Biochemist: The target is the ribonuclease VapC: MIVVDAGAFLEILLAGPAGARVARLVEQDQVAAPHLFDAEVFHRLLRLEKTGGLHRDAVTTGLADLADAPITRYPHGPLFGAARRFASALSGYDALYAALAALLDGVLVTVDARLARTVSEQFGLTVTCVPTSGR

The starting minibinder is: SPIRYGEIEMRSPPVSPEERREIARALRREYGPVELSVERARDERGEQIVIVRLRVGNKIIRAIMRAEGRAKFRFALRLALVYIKDALRQ

Structural biologist: All the structures and binding effects here are computed predictions, not measurements.

Biochemist: Does changing the binder's Val82 to Glu give a stronger binder than the starting design?

Structural biologist: No, it is predicted to be weaker. Val82, on helix 2, rests against the target's Ile12, Ala15, Gly19 and Ala20. The variant has no reliable pose, but that nonpolar patch probably suits a larger, charged side chain poorly.

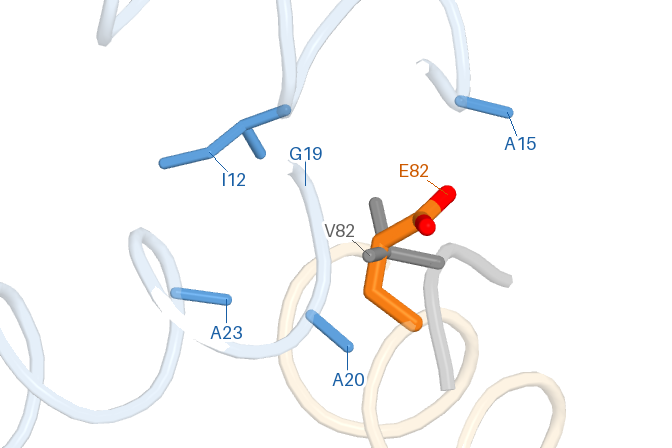
Val82 to Glu, with the old side chain gray, the new one orange, and target residues including Ile12, Gly19 and Ala20 blue. Throughout, dashed lines are the polar contacts of just the one model drawn; the text counts only contacts that most of the models share.

Biochemist: Is binding lost with Glu22 to Asp, Arg29 to Tyr and Arg74 to Lys?

Structural biologist: Yes, predicted binding declines. On helix 1, Glu22 grazes target Thr61 and Arg29 meets target His55. Arg74, on helix 2, touches target Ala64 and forms a salt bridge with Asp68. The new contacts are uncertain, and no single substitution can be blamed.

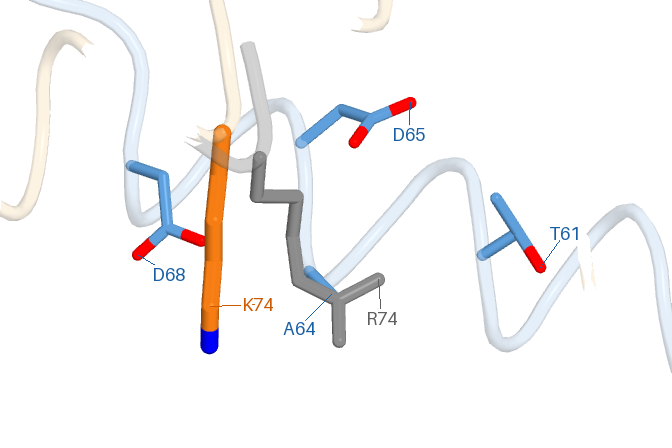
Arg74 to Lys beside target Thr61, Ala64, Asp65 and Asp68.

Biochemist: How would you describe the impact of Arg74 to Ser with Tyr83 to Arg?

Structural biologist: Negative, the prediction says. Tyr83, on helix 2, lies against target Ala20, Ala23 and Arg24, hydrogen bonding to the Arg24 backbone and to Glu27. Losing that ring could matter, as could losing the charge behind Arg74's salt bridge.

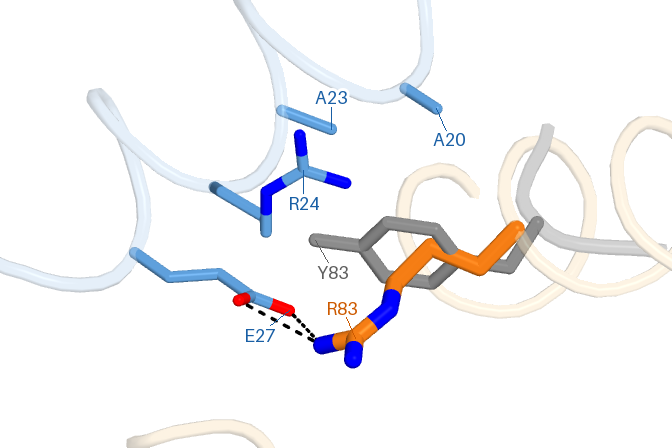
Tyr83 to Arg beside target Ala20, Ala23, Arg24 and Glu27.

Biochemist: Does Ala71 to Lys with Tyr83 to Asn do anything to binding at all?

Structural biologist: Yes, it weakens modelled binding. Ala71, on helix 2, only brushes target Asp68. Asparagine may be too short to replace tyrosine's packing and hydrogen bonds, though the lysine could also contribute.

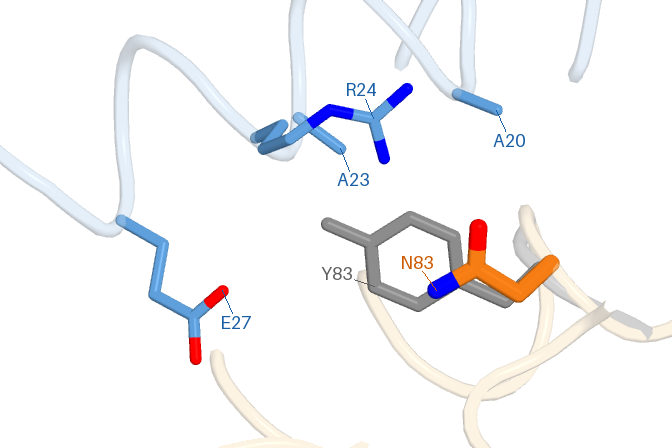
Tyr83 to Asn near target Ala20, Ala23, Arg24 and Glu27.

Biochemist: Would swapping the running best for a design with Lys72 to Leu and Phe75 to Arg improve our hit?

Structural biologist: No, a large setback is predicted. Both sit on helix 2, where Lys72 touches target Pro70 and Phe75 nestles among target Phe9, Ile12, Val26, Ala69 and Pro70. Burying a charge in that hydrophobic pocket is a plausible cause, though the two effects can't be separated.

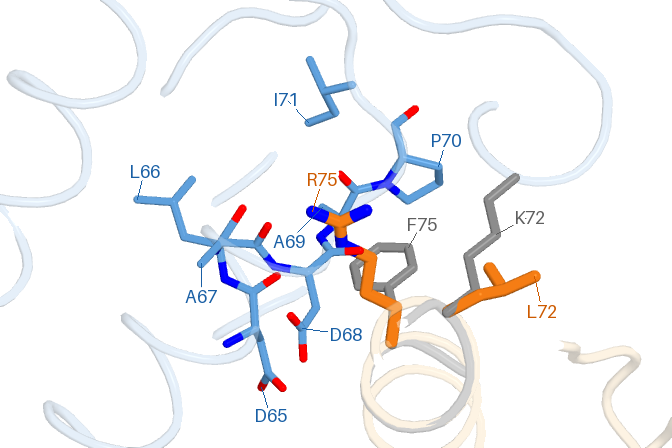
Phe75 to Arg and Lys72 to Leu, overlaid on the earlier design's pose, near target Asp68, Ala69 and Pro70.

Biochemist: Is the design with Leu79 to His, Tyr83 to His and Arg89 to Tyr stronger than the running best?

Structural biologist: No, it is computed to be far weaker. Along helix 2, Leu79 contacts target Ile12, Ala23 and Glu27, and Arg89 hydrogen bonds to the backbone of target Ala15. With Tyr83 also replaced, nonpolar packing and several hydrogen bonds are at risk together.

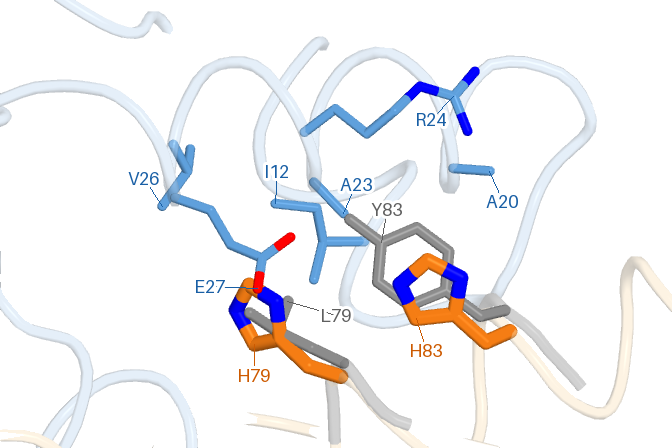
Tyr83 to His and Leu79 to His, overlaid on the earlier design's pose, near target Ile12, Ala23, Arg24 and Glu27.

Biochemist: Is binding lost with Lys72 to Gln and Leu79 to Ala?

Structural biologist: Yes, predicted binding falls sharply. Alanine probably leaves a gap where leucine meets target Ile12 and Ala23, although disturbing Lys72's contact with target Pro70 may play a part.

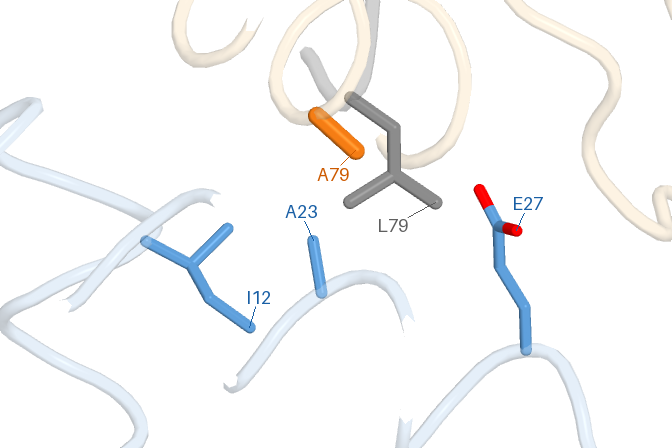
Leu79 to Ala beside target Ile12, Ala23 and Glu27.

Biochemist: How would you describe the impact of Leu79 to Met?

Structural biologist: Negative, according to the model. Methionine is still hydrophobic, yet the variant cannot be placed with confidence. I infer that the surface around target Ile12 and Ala23 prefers leucine's branched shape to a longer, more flexible chain.

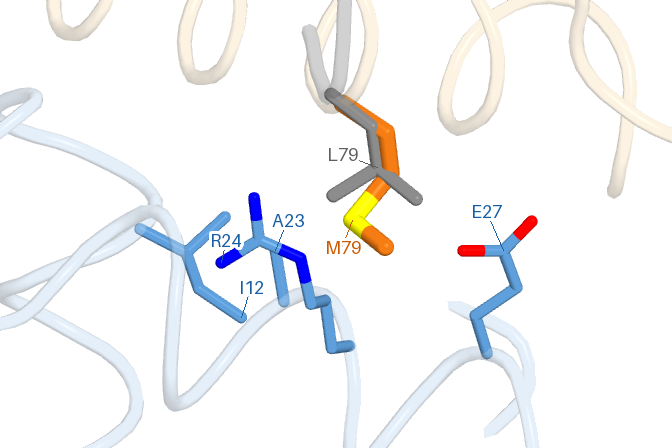
Leu79 to Met beside target Ile12, Ala23, Arg24 and Glu27.

Biochemist: Does Val82 to Lys do anything to binding?

Structural biologist: Yes, it is expected to weaken it greatly. Both charges fare worse than valine, which suggests that the patch around target Gly19 and Ala20 needs something compact and nonpolar.

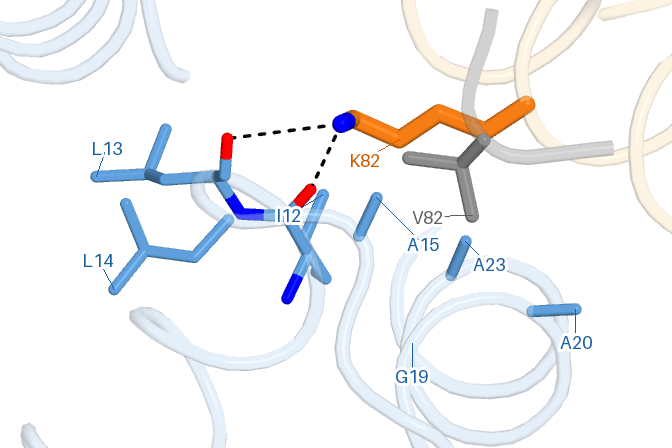
Val82 to Lys near target Ile12, Ala15, Gly19 and Ala20.

Biochemist: Would adopting Pro2 to Leu, Lys72 to Ser and Phe75 to Trp improve our hit?

Structural biologist: Yes, an improvement is predicted, and all three enter the running best. Trp75 keeps the contacts with target Phe9, Ile12, Ala69 and Pro70, though not Val26. Ser72 lets go of target Pro70, Ala71 settles against target Asp68, and loop position 2 has no steady contact before or after. The broader ring may cover the pocket better, but its contribution isn't isolated.

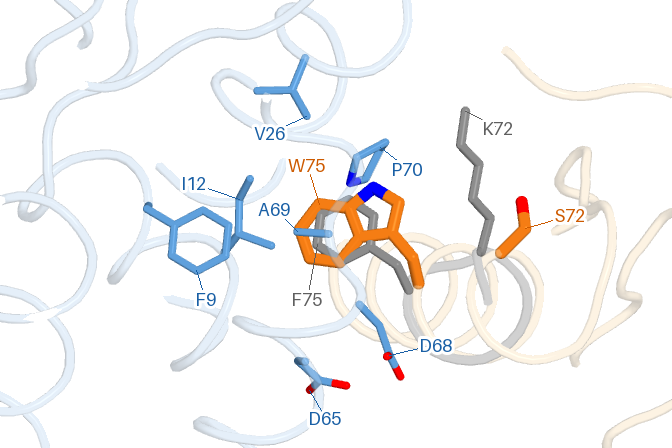
Phe75 to Trp and Lys72 to Ser near target Phe9, Ile12, Ala69 and Pro70.

Biochemist: Do Arg25 to Tyr, Leu79 to Tyr and Gln90 to Arg make a stronger binder than the running best?

Structural biologist: No, a much weaker one in the prediction. Arg25, on helix 1, skims target Asp57, and Gln90, in a loop, has no lasting contact. Tyrosine may be too bulky where Leu79 meets target Ala23 and Glu27, but the other substitutions could share the blame.

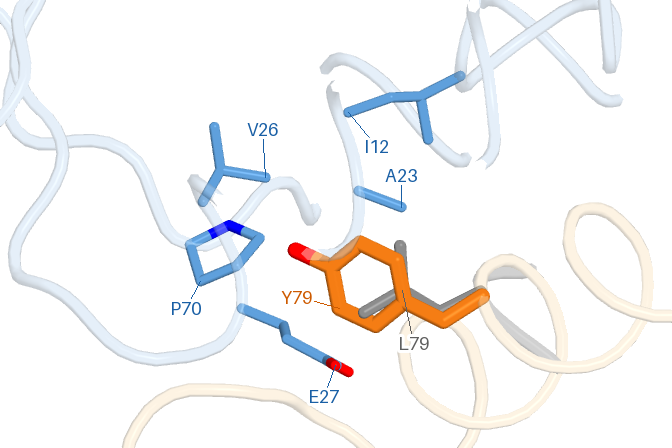
Leu79 to Tyr near target Ile12, Ala23, Val26 and Glu27.

Biochemist: Is binding lost with Arg74 to Phe?

Structural biologist: Yes, computed binding drops steeply. Arg74 lies against target Ala64 and pairs with Asp68. Phenylalanine cannot form that salt bridge, and its nonpolar ring is probably a poor match for this acidic stretch.

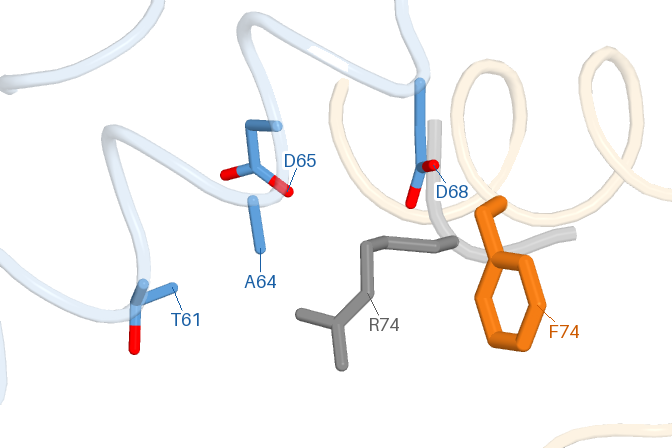
Arg74 to Phe beside target Thr61, Ala64, Asp65 and Asp68.

Biochemist: How would you describe the impact of Glu19 to Leu with Arg21 to Glu?

Structural biologist: Positive, by the prediction, so both join the running best. Neither of these helix 1 positions steadily touches the target before or after, so the contacts don't explain the gain.

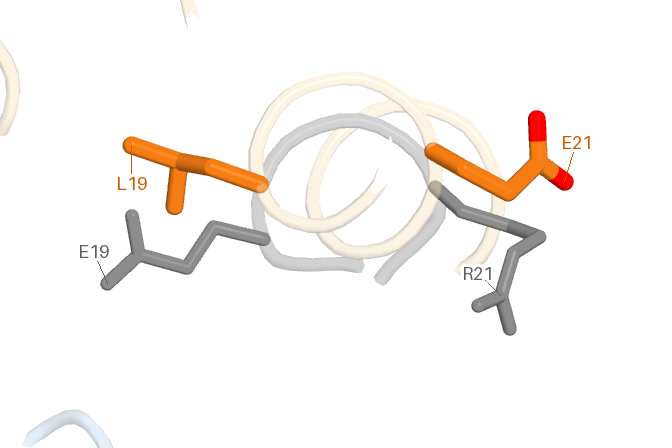
Glu19 to Leu and Arg21 to Glu, with no target residue close enough to draw.

Biochemist: Does Val82 to His do anything to binding?

Structural biologist: Yes, it greatly weakens predicted binding. Val82 now sits against target Ile12, Gly19 and Ala20. The variant's pose is uncertain, but a larger, polar ring probably fits badly so near the target's backbone.

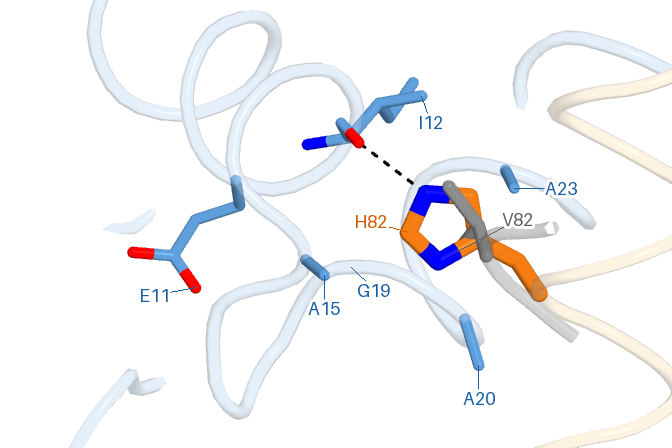
Val82 to His near target Ile12, Ala15, Gly19 and Ala20.

Biochemist: Would moving to a design with Glu22 to Met, Arg78 to Leu and Val82 to Met improve our hit?

Structural biologist: No, the model indicates a major setback. In the running best, Glu22 hydrogen bonds to target Thr61. Arg78, on helix 2, lies along target Ile12 and Leu13, bonds to the Leu13 backbone and forms a salt bridge with Asp65. Nonpolar replacements would forfeit those polar links, and Met82 may crowd its site. Any of the three could be responsible.

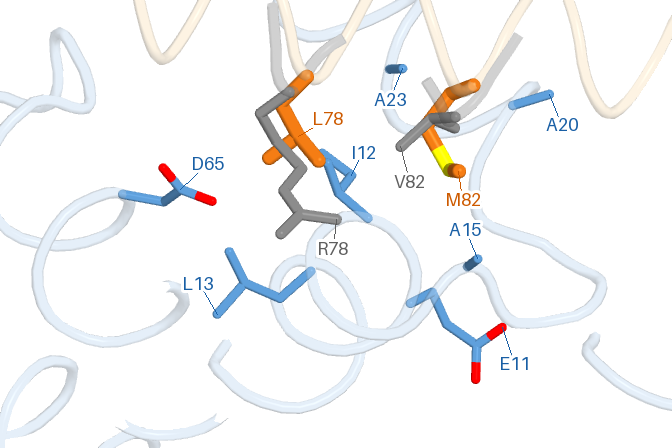
Val82 to Met and Arg78 to Leu near target Ile12, Leu13, Ala20 and Asp65.

Biochemist: Is the Ile23 to Tyr variant a stronger binder than the running best?

Structural biologist: Yes, it is predicted to be far stronger, and it is kept. Ile23, on helix 1, has no steady target contact, whereas Tyr23 leans on target Thr61 and hydrogen bonds to Asp65. The binder's Glu22 also gains packing against Thr61. The ring seems to span the gap and bring its hydroxyl to an acidic partner.

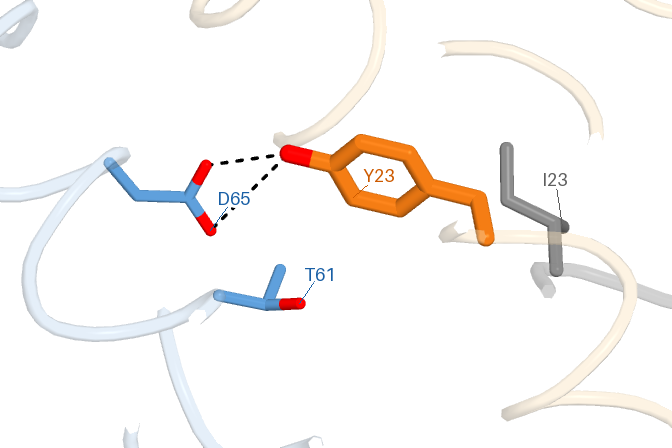
Ile23 to Tyr beside target Thr61 and Asp65.

Biochemist: Which design is best overall?

Structural biologist: The one carrying Pro2 to Leu, Glu19 to Leu, Arg21 to Glu, Ile23 to Tyr, Lys72 to Ser and Phe75 to Trp. Its predicted binding is far better than the starting design's, and its interface is confidently modelled.

Its sequence is: SLIRYGEIEMRSPPVSPELREEYARALRREYGPVELSVERARDERGEQIVIVRLRVGNKIIRAIMRAEGRASFRWALRLALVYIKDALRQ

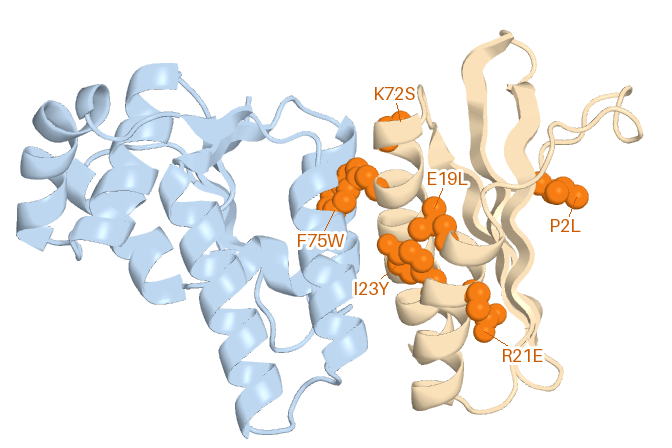
The whole final complex, with the target pale blue, the binder pale orange, and side chains that differ from the start as orange spheres.

Biochemist: What does this target want from a binder?

Structural biologist: The predictions favor a nonpolar center on helix 2: an aromatic ring at 75 against target Phe9, Ile12 and Pro70, leucine at 79, and compact valine at 82. Around it, they favor Tyr83 bonding to target Arg24 and Glu27, and arginines at 74 and 78, both paired with target Asp65 in the final design. On helix 1, they favor a tyrosine at 23 reaching target Thr61 and Asp65.

They argue against charge or bulk at 82, phenylalanine at 74, and even a conservative methionine at 79. Putting a charge at 75 or replacing Arg78 or Tyr83 also looks unfavorable, though that evidence comes only from combined substitutions.